# Nanobody variants against an actinomycete cupin domain

A tryptophan on a strand of the target, a cupin domain from Actinomycetes, lay between aliphatic side chains and a proline-rich loop at the site explored here. All structures were modelled, and every effect on binding was predicted from those models rather than measured.

Target sequence: MTILVEWPPGHPGLPPHRHSGPSFGYVMEGALRFELEREPERVVEAGGTFWEPGGDVIHHQDGNALSDAPTRFVVTMVCAPGQPMLTVVDEEELKERAHLRAPRPSEG

Starting nanobody: QLQLVESGGGLVQAGGSLRLSCTASGSPPPWGWFRQGPGKEREFVAVIILGGGNTYYVDSVKGRFTISRDNAKNTLYLQMNSLKSEDTAVYYCAALDYKDYKYAYWGKGTRVTVSS

Here is the predicted structure of the unmutated complex.
Amino acid sequence: MTILVEWPPGHPGLPPHRHSGPSFGYVMEGALRFELEREPERVVEAGGTFWEPGGDVIHHQDGNALSDAPTRFVVTMVCAPGQPMLTVVDEEELKERAHLRAPRPSEG
Amino acid sequence: QLQLVESGGGLVQAGGSLRLSCTASGSPPPWGWFRQGPGKEREFVAVIILGGGNTYYVDSVKGRFTISRDNAKNTLYLQMNSLKSEDTAVYYCAALDYKDYKYAYWGKGTRVTVSS
């Protein structure tokens, strides 16, 4: 399944979630915040690509890095028929797995 | 299928406060507020992602607006303080559809007019 996503300026994206299979993406405009469990957050600028393996890996951040412009990206999500494309991770599991999240470089 | 109904709009003087409400017909996914000012495109205002603890705002309203929810009532709130003339808009409640990452469920809007 391939979709075009547009986040308005400052939008945080989706809550932490999982995909049942791999996903592949391309940033068309703006800048996308991208963070997987065990990996530090990075910013993918327009023209950049990203991917994620799916399975039990938590996708922590996919929001718009820009406060003043939209971010547009295309994502192809691969899953078997009848499997969920996306599953939101609840607060309890996030707390249990918080130690697997890479150190965040800054809060301020 | 998911129905959203806003209320609480009105006329208010600059510096004043107003509280918007949005009632949902079911338990929505991430939901939040958008607004459309006169002659402008619809813009994001605020969203609540997880149960009450994860709130996000556009920069122009940070510190003045507070989004919250009452899960027992399936109701979303927007407390708007220190209102400015540029906050004049129709305010929409909207909910995300995870299938395509789009805000697919929209209320009809509630008008807020801030007079100087």
């Amino acid at each position: 399944m391939t979709i075009l996503v547009e986040w308005p300026p400052g939008h945080p994206g989706l809550p932490p979630h999982r995909h049942s299979g791999p996903s592949f993406g391309y940033v068309m405009e703006g800048a996308l915040r991208f963070e997987l469990e065990r990996e530090p957050e990075r910013v993918v600028e327009a023209g950049g690509t990203f991917w994620e393996p799916g399975g039990d890996v938590i996708h922590h951040q996919d929001g718009n890095a820009l406060s003043d412009a939209p971010t547009r990206f295309v994502v192809t999500m691969v899953c078997a028929p009848g499997q969920p494309m996306l599953t939101v991770v609840d607060e309890e599991e996030l707390k249990e797995r918080a130690h697997l999240r890479a150190p965040r470089p800054s809060e301020g | 299928q998911l129905q959203l109904v806003e209320s609480g709009g009105g006329l208010v003087q600059a510096g004043g406060s107003l509280r918007l409400s949005c009632t949902a017909s079911g338990s929505p996914p991430p939901w939040g507020w958008f607004r459309q000012g006169p002659g402008k495109e619809r813009e994001f205002v605020a969203v609540i992602i997880l149960g009450g603890g994860n709130t996000y705002y556009v920069d122009s309203v940070k510190g003045r607006f507070t989004i919250s929810r009452d899960n027992a009532k399936n109701t979303l709130y927007l407390q708007m303080n220190s209102l400015k003339s540029e906050d004049t808009a129709v305010y929409y409640c909207a909910a995300l559809d995870y299938k395509d990452y789009k805000y697919a469920y929209w209320g009809k809007g509630t008008r807020v007019t801030v007079s100087s």

Numbering runs sequentially along each chain, without an antibody scheme. The nanobody's Pro30, Phe44, Val47, Ile49 and Tyr56 met the target loop spanning Pro8 to Pro15. Its CDR3 loop, including Leu96, Tyr98, Tyr101 and Tyr103, covered target Trp7 and its surroundings. Each candidate was made from, and compared with, the best design so far, the incumbent.

## Tyrosine 56 to methionine, leucine 96 to methionine, tyrosine 101 to valine

This candidate ranked far lower than the start. It gave no reliable pose, leaving the new contacts unknown. Binder Tyr101 had reached target Ile3, Val5, Trp7, Leu14, Met77 and Leu86. Valine may have been too short for that pocket, although either methionine could also have mattered.

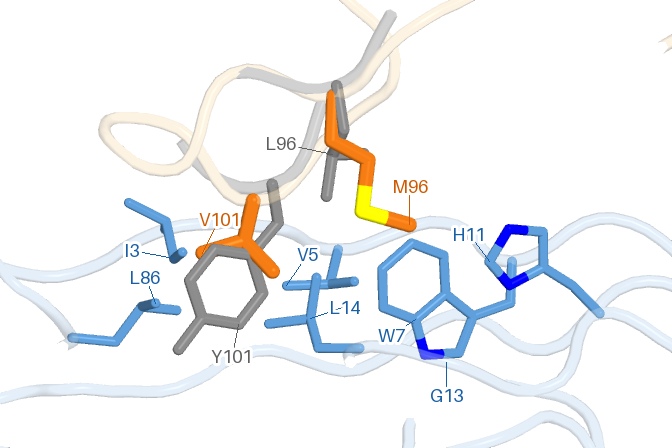
Tyrosine 101 to valine and leucine 96 to methionine near target Trp7 and Leu14, with old side chains gray, new ones orange and target residues blue. Only one of the repeated predictions is pictured each time, with dashes for its possible hydrogen bonds; a bond that most other predictions lack is treated as absent in the text.

## Leucine 96 to phenylalanine, tyrosine 98 to phenylalanine

The predicted effect was negative. Binder Leu96 had rested against target Trp7 and Leu14, and binder Tyr98 against Leu14, Pro15, Leu86 and Val88. A ring at 96 might have crowded the tryptophan, but the candidate could not be placed with confidence.

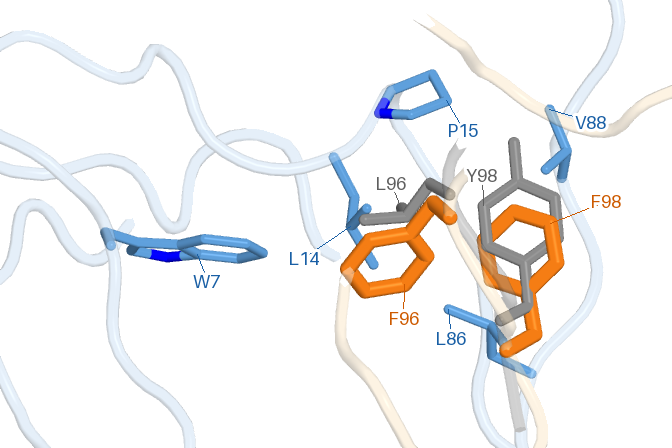
Leucine 96 and tyrosine 98, each to phenylalanine, near target Trp7, Leu14 and Val88.

## Tyrosine 101 to isoleucine

This candidate was expected to be a stronger binder and became the incumbent. Isoleucine kept target Ile3, Val5, Trp7 and Leu14 but gave up Met77 and Leu86. Binder Leu96 also left target Leu14, and binder Lys102 lost its hydrogen bond to the target Leu4 backbone. An aliphatic group suits this greasy pocket, but the contacts did not explain the gain.

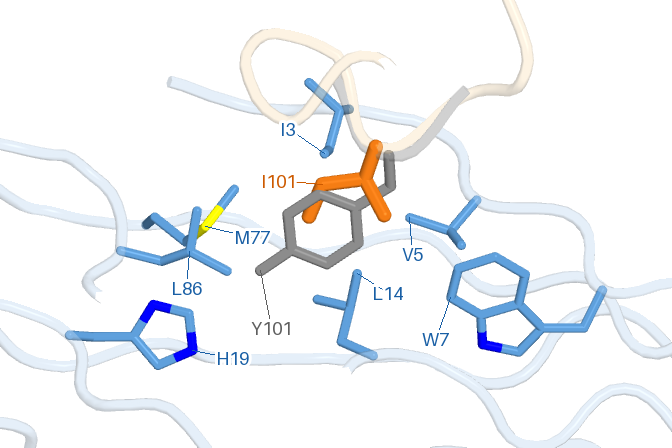
Tyrosine 101 to isoleucine among target Ile3, Val5, Trp7 and Leu14.

## Isoleucine 49 to arginine, leucine 96 to glutamate, isoleucine 101 to tryptophan

Together these were predicted to destabilize the complex greatly. No dependable pose emerged. All three old side chains had made nonpolar contacts, so a carboxylate beside target Trp7, a charge by Pro15 and an oversized ring in the pocket were each plausible causes.

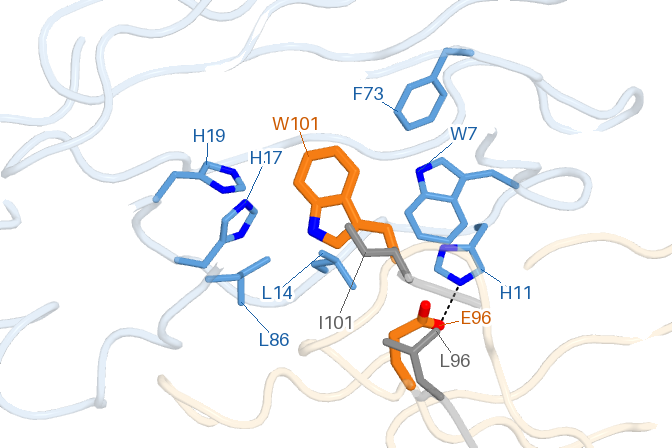
Isoleucine 101 to tryptophan and leucine 96 to glutamate near target Trp7, Leu14 and Phe73.

## Glycine 52 to aspartate, aspartate 100 to arginine

The modelled interface improved, and both mutations were carried forward. Binder Asp52 grazed target Glu91, where glycine had made no lasting contact. Binder Arg100 brushed target Ile3, much as aspartate had brushed Met1 and Ile3. Such marginal contacts offered no clear explanation.

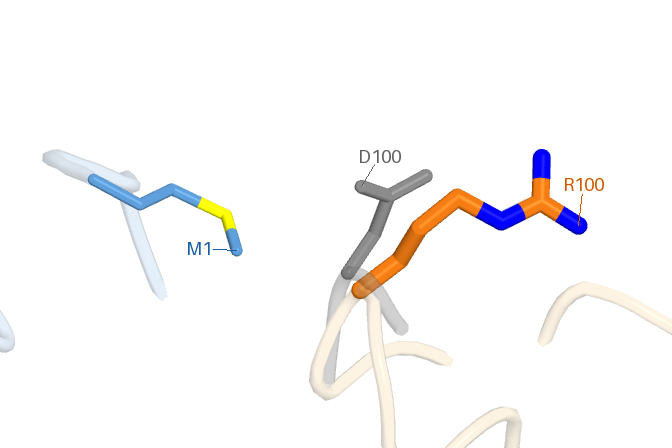
Aspartate 100 to arginine beside target Met1.

## Isoleucine 49 to arginine, tyrosine 56 to isoleucine

This pair ranked lower. Binder Arg49 kept target Pro15 and formed hydrogen bonds to the backbone of target Leu14 and His60, but lost Pro12. Binder Ile56 still lay against that proline, while binder Tyr98 slipped off target Pro15. The new bonds perhaps failed to repay the lost packing and the cost of desolvating arginine.

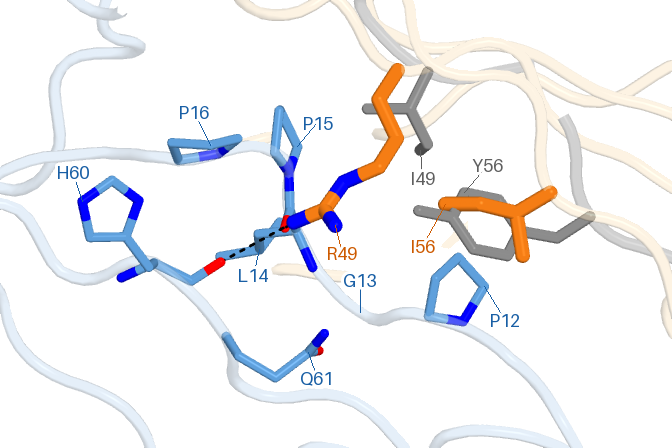
Isoleucine 49 to arginine and tyrosine 56 to isoleucine near target Pro12, Leu14, Pro15 and His60.

## Proline 30 to arginine, tyrosine 56 to proline, leucine 96 to isoleucine

The result was expected to be a weaker binder. Each position kept its partner, binder Arg30 added a hydrogen bond to the target Gly13 backbone, and binder Ile96 gained target Leu14. However, binder Ile49 lost target Pro15, and proline at 56 may have strained the nanobody's backbone.

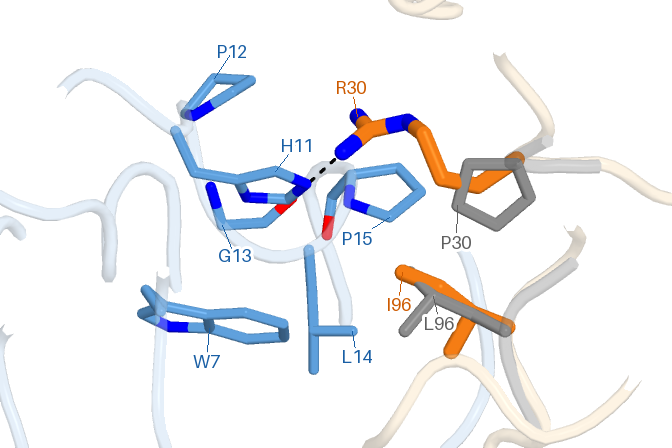
Proline 30 to arginine and leucine 96 to isoleucine near target Trp7, Gly13 and Pro15.

## Isoleucine 101 to tyrosine

The predicted effect was about neutral, so the incumbent kept isoleucine. That residue by now reached target Met77 as well. Tyrosine added target Leu86 and a hydrogen bond to His19. Elsewhere, binder Leu96 regained target Leu14 and binder Tyr98 lost target Pro15. Isoleucine's earlier advantage apparently depended on its surroundings.

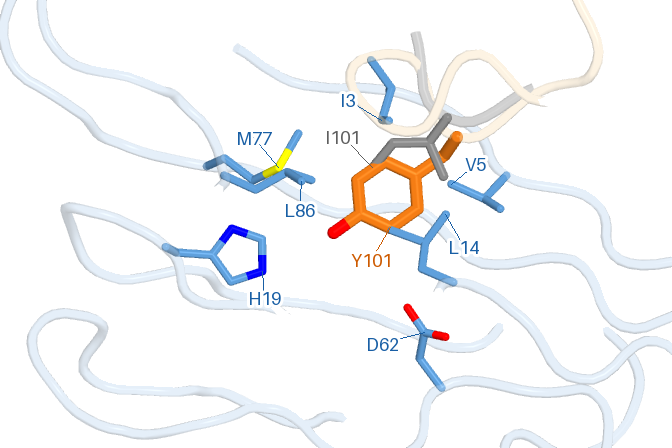
Isoleucine 101 to tyrosine near target His19, Met77 and Leu86.

## Glycine 51 to asparagine, tyrosine 56 to phenylalanine, tyrosine 98 to arginine

The predicted effect was strongly negative. Binder Gly51 had made a backbone hydrogen bond to target Glu91, and binder Tyr98 had covered target Leu14, Pro15, Leu86 and Val88. Arginine seemed a poor match for that nonpolar patch, but without a trustworthy pose the cause remained open.

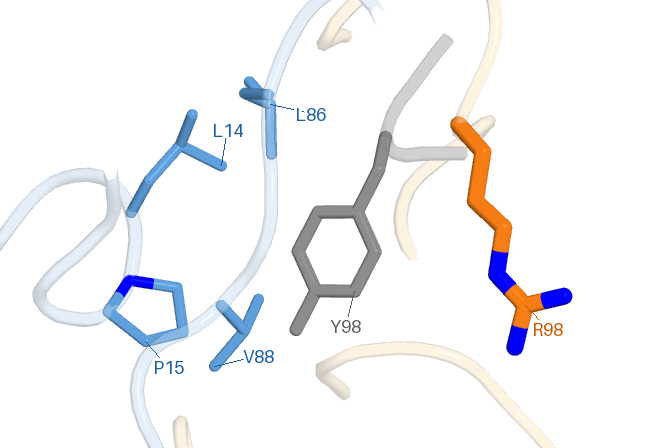
Tyrosine 98 to arginine near target Leu14, Pro15, Leu86 and Val88.

## Tyrosine 98 to isoleucine

This mutation was predicted to stabilize the complex and joined the incumbent. Isoleucine retained target Pro15, Leu86 and Val88 while releasing Leu14. A compact, branched side chain probably fitted this aliphatic surface better than a phenol ring.

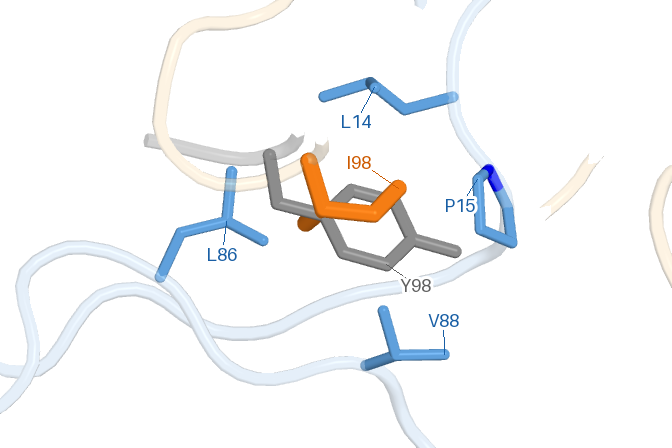
Tyrosine 98 to isoleucine near target Pro15, Leu86 and Val88.

## Tyrosine 56 to phenylalanine, isoleucine 101 to phenylalanine, tyrosine 103 to histidine

The modelled interface deteriorated sharply. The nanobody shifted, and none of the new side chains held a consistent contact. Packing against target Pro12 and the Trp7 pocket was lost at these positions, as were binder Tyr103's packing and hydrogen bond with target His11. No single mutation could be blamed.

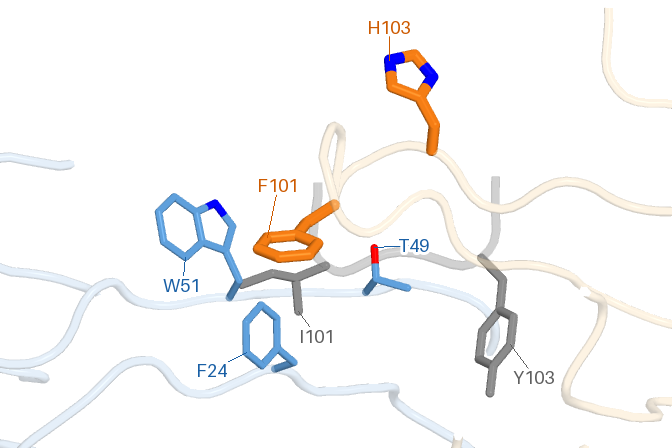
Isoleucine 101 to phenylalanine and tyrosine 103 to histidine, with the old binder laid onto the new pose and target Phe24, Thr49 and Trp51 drawn.

## Tryptophan 31 to aspartate, lysine 99 to leucine, isoleucine 101 to tyrosine

This candidate ranked higher and became the incumbent. Binder Leu99 settled against target Met1 and Met85, whereas lysine had only skimmed Met1. Binder Tyr101 added target Phe73, and binder Ile98 gained target Leu14. Position 31 had no stable partner before or after. Binder Pro30 lost target Pro15, and binder Gly51 lost its hydrogen bond. Leucine against two methionines was an appealing explanation, though it was never tested alone.

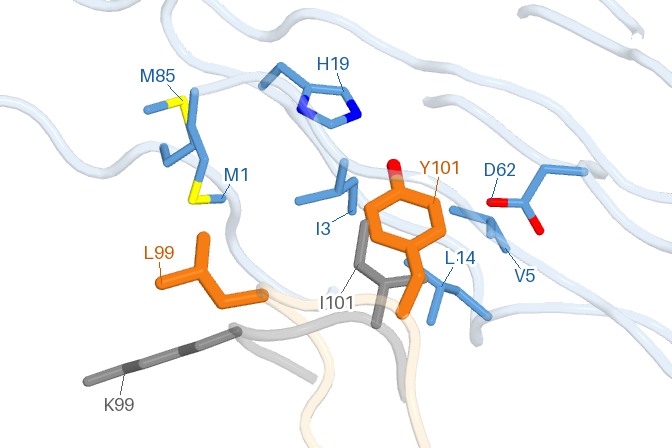
Isoleucine 101 to tyrosine and lysine 99 to leucine near target Met1, Ile3 and Met85.

## Isoleucine 49 to leucine, glycine 51 to leucine

A much weaker binder was expected from this pair. Binder Ile49 had spanned target Pro12 and Pro15, but leucine scarcely reached Pro12. Binder Leu51 met target Asp90, while binder Leu99 lost both methionines. Bulk in place of glycine may have nudged the nanobody out of register.

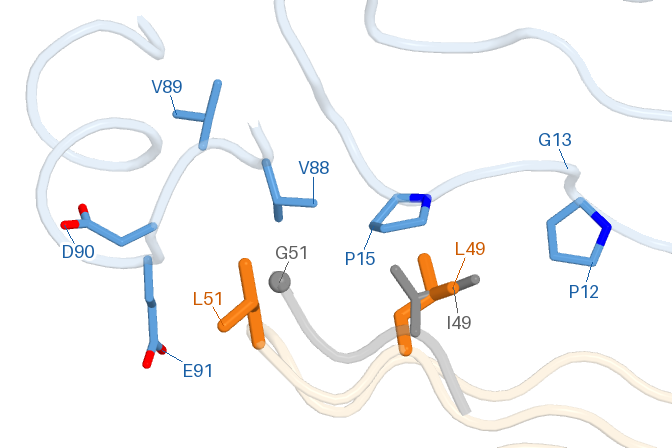
Isoleucine 49 and glycine 51, each to leucine, near target Pro12, Pro15 and Asp90.

## Valine 47 to phenylalanine

This single mutation ranked far lower. The ring kept valine's contact with target Pro12 and added His11, yet binder Leu99 again lost target Met1 and Met85. Extra volume against the loop may have levered the other edge of the interface away.

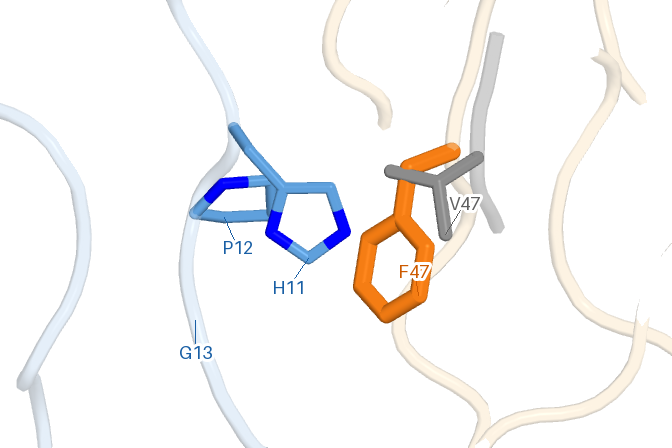
Valine 47 to phenylalanine beside target His11, Pro12 and Gly13.

## Isoleucine 98 to tyrosine, tyrosine 101 to arginine

These mutations were predicted to destabilize the complex. Binder Arg101 formed a salt bridge with target Asp62 but lost Phe73, Met77 and Leu86. Binder Tyr98 also lacked the Leu86 contact and reversed an earlier favorable mutation. The salt bridge seemingly could not offset the poorer hydrophobic packing.

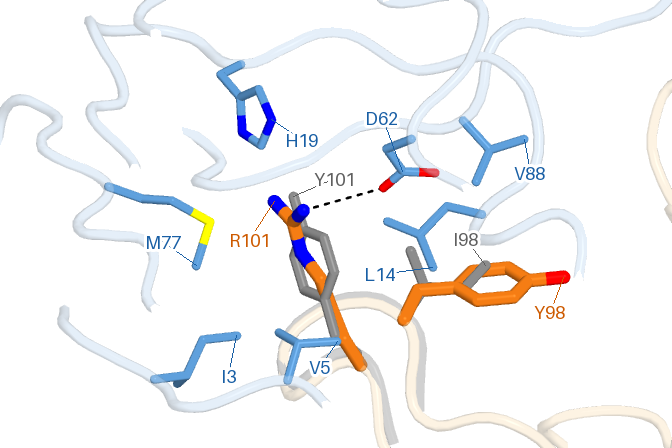
Tyrosine 101 to arginine and isoleucine 98 to tyrosine near target Asp62, Met77 and Val88.

## Glycine 51 to leucine, isoleucine 98 to threonine

The modelled interface deteriorated. Binder Leu51 leaned on target Val88, where glycine had made only glancing contacts nearby. Binder Thr98 kept target Leu14, Pro15 and Val88 but lost Leu86. Either the smaller, polar threonine or the bulk at 51 could have been responsible.

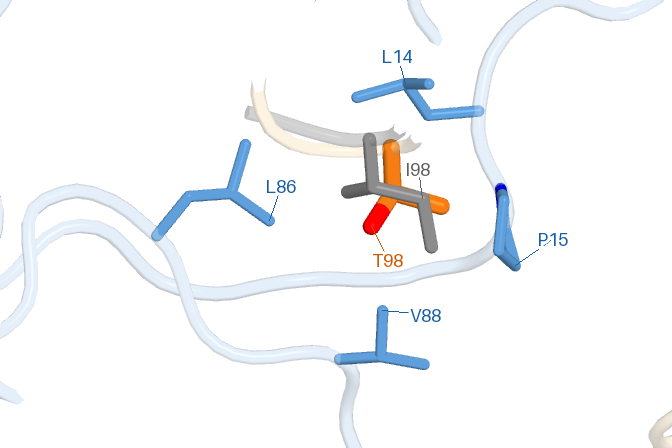
Isoleucine 98 to threonine near target Leu14, Pro15, Leu86 and Val88.

## The final design and what this target wants

The best design was the candidate that introduced Asp31 and Leu99 and restored Tyr101, having inherited Asp52, Ile98 and Arg100. It ranked far higher than the start, and its interface was predicted with confidence.

Final nanobody: QLQLVESGGGLVQAGGSLRLSCTASGSPPPDGWFRQGPGKEREFVAVIILGDGNTYYVDSVKGRFTISRDNAKNTLYLQMNSLKSEDTAVYYCAALDILRYKYAYWGKGTRVTVSS

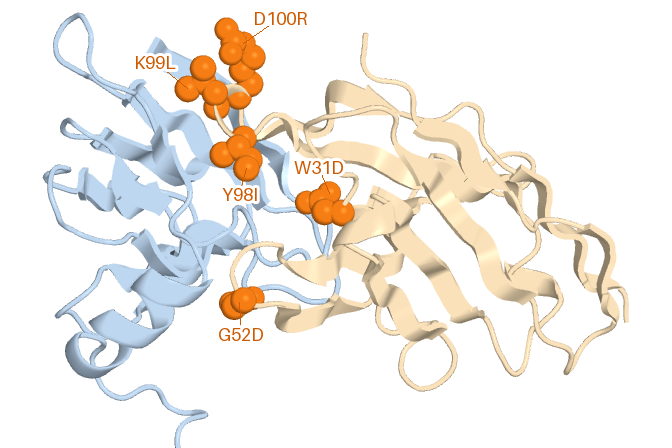
The final complex, with the target pale blue, the binder pale orange and side chains that differ from the start as orange spheres.

The predictions favored a largely hydrophobic CDR3. Binder position 101 filled the pocket around target Trp7 with either tyrosine or isoleucine, flanked by binder Leu96. At 98, isoleucine was preferred to tyrosine against target Pro15, Leu86 and Val88. Leucine at 99, favored as part of a combination, reached target Met1 and Met85.

Along the target's proline-rich loop, the predictions favored keeping the binder's aliphatic Val47 and Ile49, Tyr56 against target Pro12, and Tyr103 hydrogen-bonded to target His11. Only Val47 was tested alone, and binder Phe44, also on this loop, was never varied.

They argued against a large ring at 47 and, from combined mutations only, against replacing glycine at 51 or putting charge at 49, 96, 98 or 101. Added hydrogen bonds or a salt bridge did not lift candidates that also gave up nonpolar packing.